The starting design is a 125-residue nanobody modelled against ThiS, a bacterial sulfur carrier protein, which it meets mainly through its CDR2 and CDR3 loops.

Target sequence: MARLSLTINGEAHSLELETPHVESLLVALDIPSQKGVAVAVDDRVVPRSQWASTPISNGQHIEIIRATQGG

Starting nanobody: DVQLVESGGGLVQPGGSLRLSCAASGRTSSIRGMGWFRQAPGKEREFVVAIYRTGITSDAVSLEGRFTISRDNAKNTVYLQINSLRPEDTAVYYCASKTYGGVDPNVSPANADYWGQGTLVTVSS

The predicted pose of the binder on its target:
């Protein structure tokens, strides 16, 4: 377990994660469908294929937003 | 429709502890997260702590771990344990629930769908 202090969508959070990676955060926060979700860490978009392998650490800024399909 | 009812507020001495309860009723299976907020006189409502459907908790960094949320699924009730009470903890404490999906994980005024009436905690000096 790792305790992390993060800013998530502009709100400061202190929470414990089993594994400090993007995917673990999304699971812990019960994010609805992975389809249509985009994640950025410190203003860099993390592709869905890299969520499980992208670490997160104290003080980072996470944005979880709706991904749009063309139109 | 979800109804939230807080209880357990009252007058306490500095250094003491208090446990608040929030019982949920109605369509409780739709709840994705529950949390506690507080509002001191003349101040904005501020986030205290939240618990998600997964059991993971998140707390406000400024409160330095003195506030702990827990949940009893059998009773559809969440609890707020407040330790080492200080006069500045005097506030109305509100329970809130997030029931709709969307990608914003925060339990916040913009994101919560149901709110309780509040329960007053007064810490006498």
């Amino acid at each position: 377990m790792a305790r992390l202090s993060l800013t998530i969508n502009g709100e400061a959070h202190s929470l414990e994660l089993e594994t400090p990676h993007v995917e673990s955060l999304l699971v812990a926060l019960d994010i609805p469908s992975q389809k249509g979700v985009a994640v950025a860490v410190d203003d860099r978009v993390v592709p869905r294929s890299q969520w499980a392998s992208t670490p997160i650490s104290n003080g980072q800024h996470i944005e979880i937003i709706r991904a749009t399909q063309g139109g | 429709d979800v109804q939230l009812v807080e209880s357990g507020g009252g007058l306490v001495q500095p250094g003491g502890s208090l446990r608040l309860s929030c019982a949920a009723s109605g369509r409780t299976s739709s709840i994705r997260g529950m949390g506690w907020f507080r509002q001191a006189p003349g101040k904005e409502r501020e986030f205290v702590v939240a618990i998600y459907r997964t059991g993971i908790t998140s707390d406000a960094v400024s409160l330095e771990g003195r506030f702990t949320i827990s949940r009893d699924n059998a009773k559809n009730t969440v609890y707020l344990q407040i330790n080492s009470l200080r006069p500045e903890d005097t506030a109305v404490y509100y329970c809130a629930s997030k029931t709709y999906g969307g990608v914003d994980p925060n339990v916040s005024p913009a994101n919560a769908d149901y709110w309780g009436q509040g329960t007053l905690v007064t810490v006498s000096s």

Numbering runs sequentially along each chain, not by an antibody scheme. Every structure and verdict here is a computational prediction, not a laboratory measurement.

In CDR2, Tyr52, Thr54 and Ile56 cover the end of a target helix around Ala28 and Leu29, and Arg53 forms a salt bridge with target Asp30. Binder Ser58 and Asp59 lie along the target strand carrying His13 and Ser14. In CDR3, Val103 and Pro105 rest on a patch around target Ile64, while Asp104 and Asn106 hydrogen-bond to target Asn9 and the Ile8 backbone, respectively. Each mutant is compared with the parent sequence, the best design so far.

What does D104A + V107F do?

Prediction: Expected affinity is about unchanged, and the parent sequence stays. Ala104 gives up the hydrogen bond to target Asn9, which binder Asn106 takes over, and Phe107 only grazes target Glu11 and His13. The bond from Asp104 therefore seems replaceable.

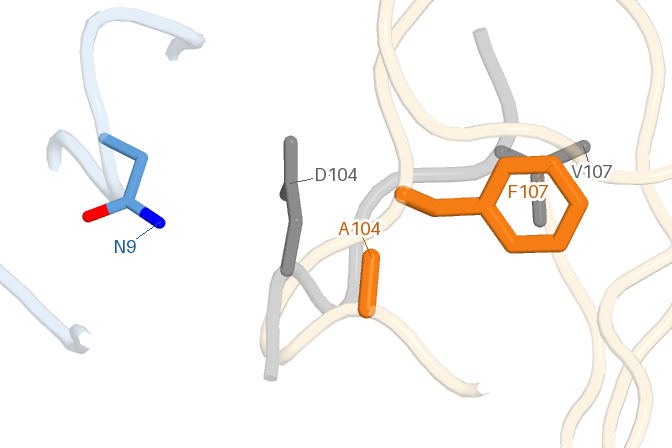
D104A + V107F near target Asn9, with old side chains gray, new ones orange and target residues blue. Here and below, any dashes link polar atoms that lie close in one sampled model; a bond that most other predictions lack is treated as absent in the text.

How does T54S + N106L fare?

Prediction: It underperforms in silico. In the parent, Thr54 hydrogen-bonds to the backbone of target Ala28, and Asn106 to target Ile8 and His13. Serine drops a methyl group, and leucine's side chain cannot make asparagine's bonds. Either might matter, but the mutant cannot be placed reliably.

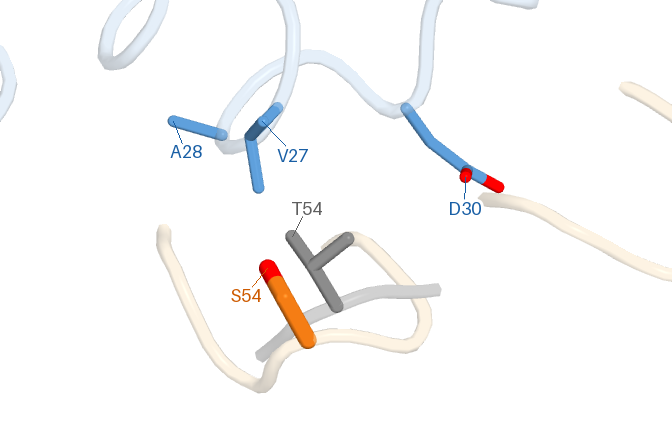
T54S beside target Val27, Ala28 and Asp30.

What follows from N106M + P109V?

Prediction: Predicted affinity increases greatly, and both edits enter the parent sequence. Met106 trades asparagine's hydrogen bonds for close contact with target Ile8, Asn9, His13 and Leu29. Val109 brushes target Glu11, where proline had no lasting contact. Binder Arg32, in CDR1, and Tyr100 gain hydrogen bonds to the target's Leu29 backbone and Asp30, respectively. A long, flexible nonpolar side chain plausibly suits this partly hydrophobic site. The earlier leucine mutant hints that greasiness alone is not enough, though neither substitution is tested alone.

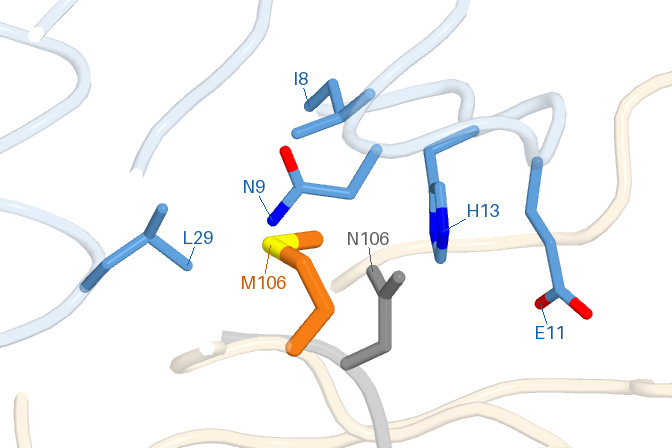
N106M among target Ile8, Asn9, Glu11, His13 and Leu29.

What happens with two new tyrosines, S58Y + D104Y?

Prediction: The pair is expected to reduce affinity sharply. Ser58 hydrogen-bonds to target His13 and sits against Leu15, while Asp104 bonds to target Asn9. No dependable pose emerges for the mutant, so crowding by the large rings is only a guess.

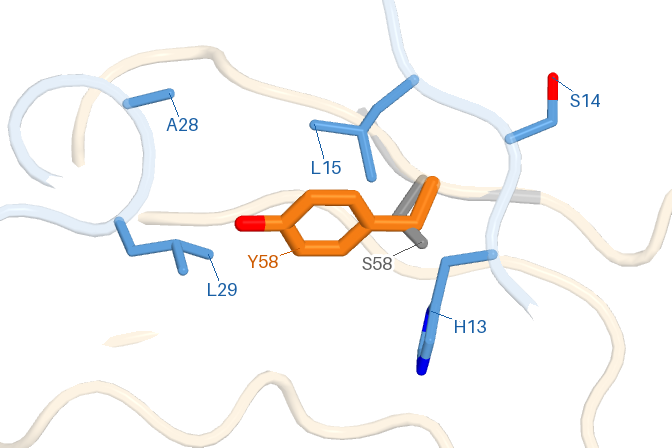
S58Y laid onto the parent's pose, near target His13, Leu15 and Leu29.

How does I56K + S58G compare with the parent?

Prediction: It is inferior by the score. Lys56 still leans on target Ala28, as isoleucine does. Gly58, however, lacks the hydroxyl that bonds to target His13 and only skims the strand, and binder Val61 also loses touch with that histidine. A looser hold on the strand may be the cost.

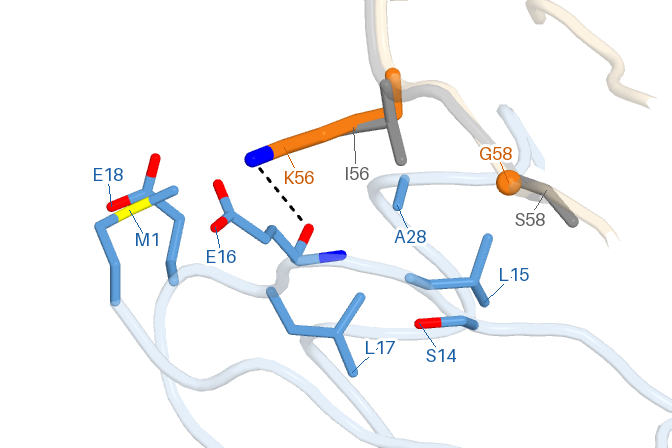
I56K + S58G with target Ser14, Leu15, Glu16 and Ala28.

What about R32N + S58E + S108G?

Prediction: This mutant is far less likely to bind, by the model, and its placement is uncertain. The edits replace Arg32, which reaches the target backbone at Leu29 and Asp30, Ser58, the partner of target His13, and Ser108, which lies against target Glu11. Asparagine may be too short for arginine's job, and glutamate too long for serine's.

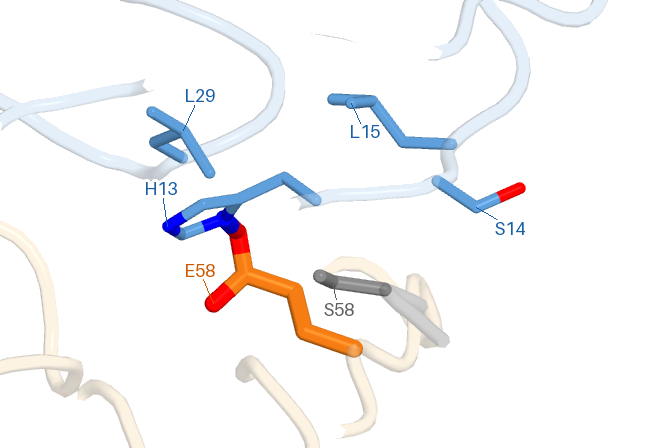
S58E beside target His13, Ser14, Leu15 and Leu29.

What comes of two aspartates in CDR3, Y100D + P105D?

Prediction: Predicted affinity decreases steeply. Tyr100 hydrogen-bonds to target Asp30, and Pro105 nestles against target Ile31 and Ile64. The mutant has no trustworthy pose, but the parent's geometry suggests that one new carboxylate would face a like charge and the other a nonpolar surface.

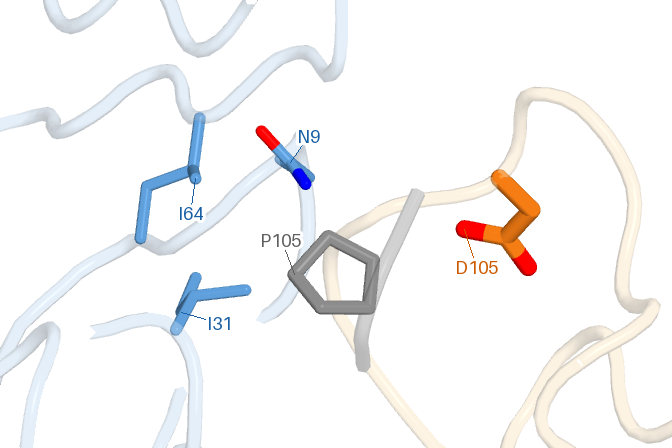
P105D laid onto the parent's pose, with target Asn9, Ile31 and Ile64.

Where does D104Q + P105V land?

Prediction: It underperforms the parent in silico. Gln104 keeps the hydrogen bond to target Asn9 but lies less snugly against it. Val105 retains proline's contacts with target Ile31 and Ile64 and adds Arg66, while binder Ser58 slips off target Leu15. These small shifts do not clearly explain the result.

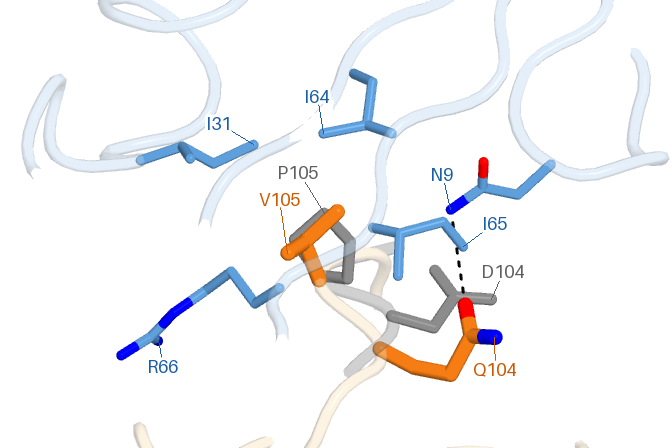
D104Q + P105V with target Asn9, Ile31, Ile64 and Arg66.

What is the effect of S58R + D59P?

Prediction: It is expected to reduce affinity greatly, and no convincing complex forms. Asp59 makes a backbone-to-backbone hydrogen bond with target Ser14. Proline has no amide hydrogen and restricts the chain, so it could disrupt that pairing, while arginine may not fit where Ser58 meets target His13.

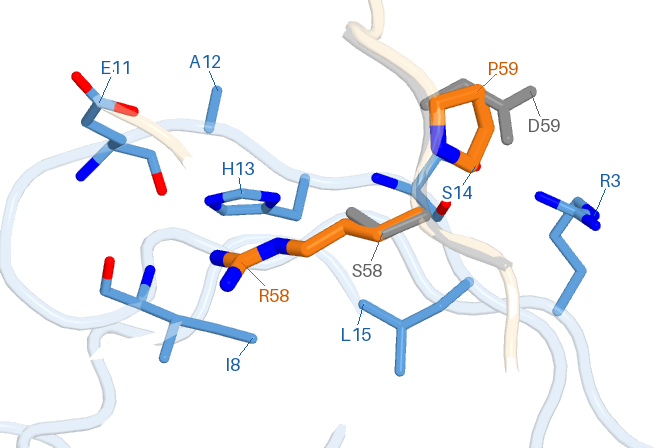
S58R + D59P laid onto the parent's pose, near target Arg3, His13, Ser14 and Leu15.

How does R32T + Y52F turn out?

Prediction: It is far inferior by the score. Phe52 keeps tyrosine's contact with target Leu29, but Thr32 scarcely reaches target Asp30 and loses arginine's bonds to the target backbone. Binder Tyr100 also lets go of Asp30, and a salt bridge from binder Arg53 apparently does not compensate. This points to arginine's reach, although the missing hydroxyl at position 52 could contribute.

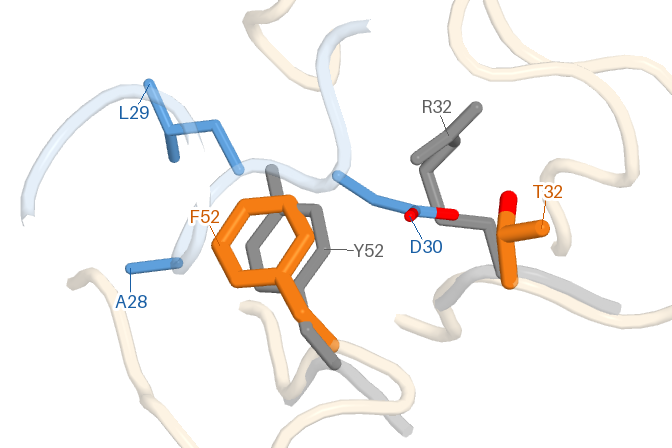
R32T + Y52F, with the old binder laid onto the new pose, by target Ala28, Leu29 and Asp30.

And Y52K + I56V?

Prediction: The mutant is much less likely to bind, by the model, and finds no well-defined position. Tyr52 and Ile56 cover target Leu29 and Ala28, respectively. Swapping the ring for a charged chain and shortening the isoleucine probably leaves this nonpolar helix end poorly matched.

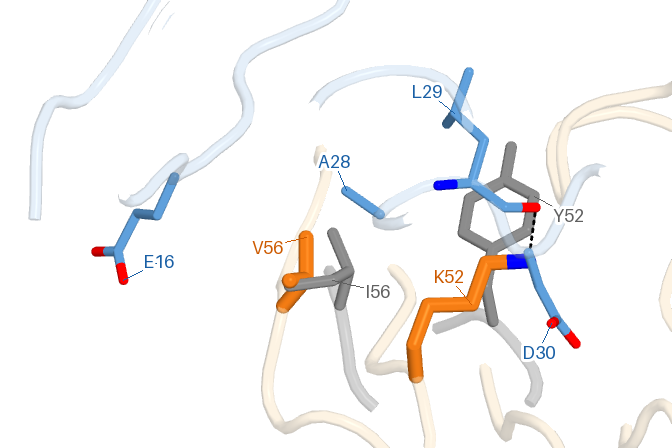
Y52K + I56V near target Glu16, Ala28, Leu29 and Asp30.

What does D59E + G102P change?

Prediction: Predicted affinity decreases. Glu59 keeps the backbone bond to target Ser14 and adds a salt bridge with target Arg3, and Pro102, like glycine, only grazes target Arg66. Yet binder Val103 loses its backbone pairing with Arg66, and binder Arg32 its bond to target Leu29. Proline may constrain CDR3 at a cost the salt bridge cannot repay.

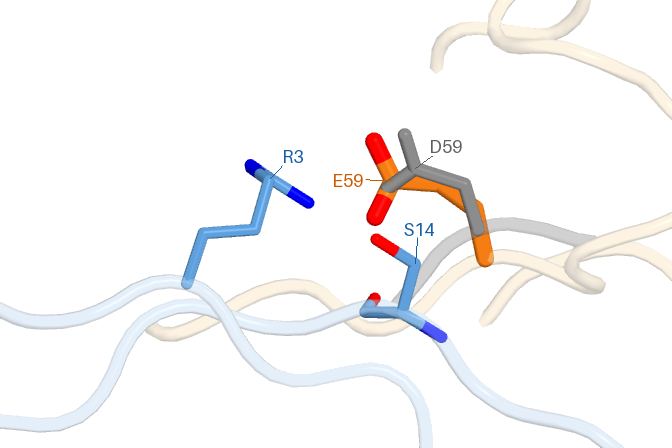
D59E with target Arg3 and Ser14.

How does Y100A + G102A + V107I perform?

Prediction: It is inferior by the score. Ala100 loses tyrosine's hold on target Asp30, Ala102 stays at the fringe of target Arg66, and Ile107 gives up valine's faint contact with target His13. Binder Arg32 and Arg53 gain salt bridges to Asp30, while Arg32 releases the backbone of target Leu29. Again, new charge pairs seem not to cover the losses.

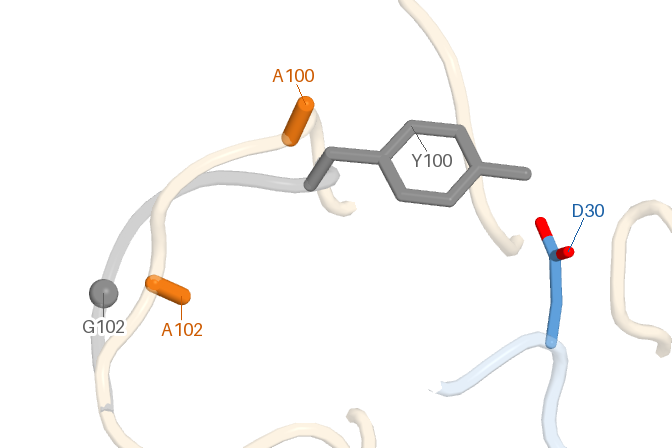
Y100A + G102A with target Asp30.

What results from M106F + V107F + N111S?

Prediction: The set is expected to enhance affinity greatly, and all three edits join the parent sequence. Phe106 touches the same target residues as methionine, Ile8, Asn9, His13 and Leu29, and its rigid ring may fill the site better. Phe107 remains peripheral, skimming target Glu11 and His13, and position 111 has no steady contact before or after. The backbones of binder Val61 and Val109 gain hydrogen bonds to target Ala12 and Glu11, respectively, although some contacts go, including the pairing of binder Val103 with target Arg66. No single edit can be given the credit.

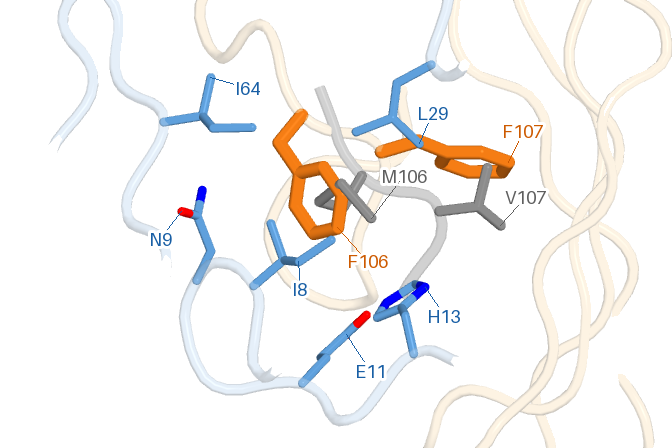
M106F + V107F among target Ile8, Asn9, Glu11, His13 and Leu29.

Where does T54V + D59G + S108G lead?

Prediction: It underperforms by a wide margin in silico, with no reliable placement. Valine resembles Thr54 in shape but lacks the hydroxyl for bonding to the backbone of target Ala28. Gly59 cannot form the salt bridge that this parent's Asp59 makes with target Arg3, and Gly108 replaces a serine lightly touching target Glu11. The glycines may also loosen their loops.

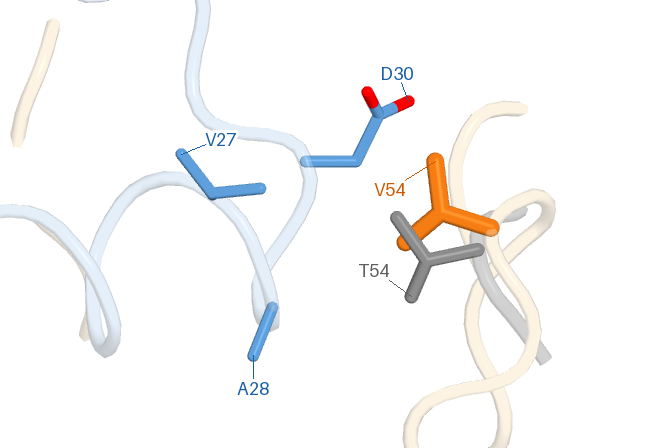
T54V laid onto the parent's pose, by target Val27, Ala28 and Asp30.

What happens with T54Y + I56P + Y100G?

Prediction: Predicted affinity decreases sharply, and the pose is unresolved. In the parent, Thr54 and Ile56 hold target Ala28, and Tyr100 bonds to target Asp30. Changing all three probably dismantles the grip on the helix end.

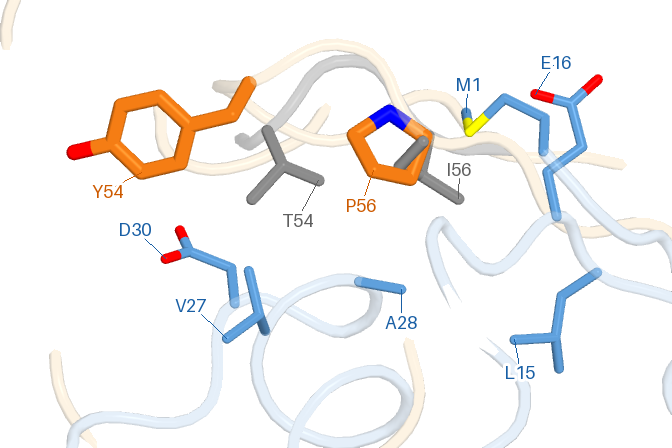
T54Y + I56P near target Leu15, Val27, Ala28 and Asp30.

The best design overall comes from M106F + V107F + N111S. It differs from the start by N106F + V107F + P109V + N111S, far outperforms it in silico, and has a confidently predicted interface.

Final nanobody: DVQLVESGGGLVQPGGSLRLSCAASGRTSSIRGMGWFRQAPGKEREFVVAIYRTGITSDAVSLEGRFTISRDNAKNTVYLQINSLRPEDTAVYYCASKTYGGVDPFFSVASADYWGQGTLVTVSS

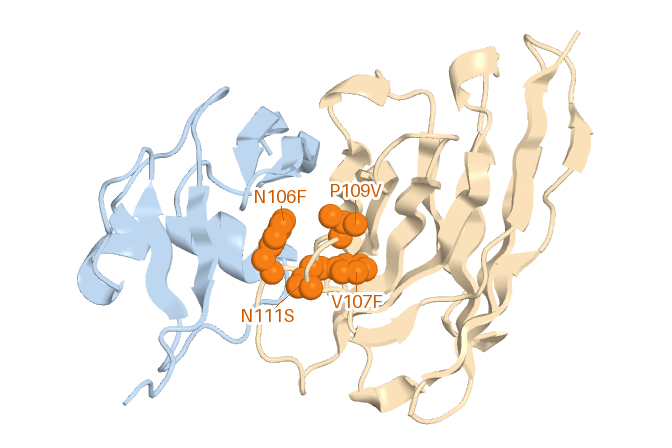
The final complex, with the target pale blue, the binder pale orange and side chains that differ from the start as orange spheres.

Against ThiS, the predictions favor a large nonpolar side chain at binder position 106, set among target Ile8, Asn9, His13 and Leu29. Both gains include one, methionine and then phenylalanine, though always with other edits, and a mutant with leucine there loses. Nearby, the favored designs keep Pro105 against target Ile64. Around target Ala28 to Asp30, they keep an aromatic Tyr52 and an aliphatic Ile56, with hydrogen bonds from Arg32, Thr54 and Tyr100. Along the target strand from Glu11 to Ser14, they use a small hydroxyl-bearing Ser58 and backbone bonds from binder Asp59, Val61 and Val109.

The warnings are inferred from combined edits. The predictions disfavor replacing Ser58, shrinking Arg32 or Tyr100, putting charges against the target's nonpolar patches, adding prolines at or beside backbone pairings, and trading established hydrogen bonds for salt bridges.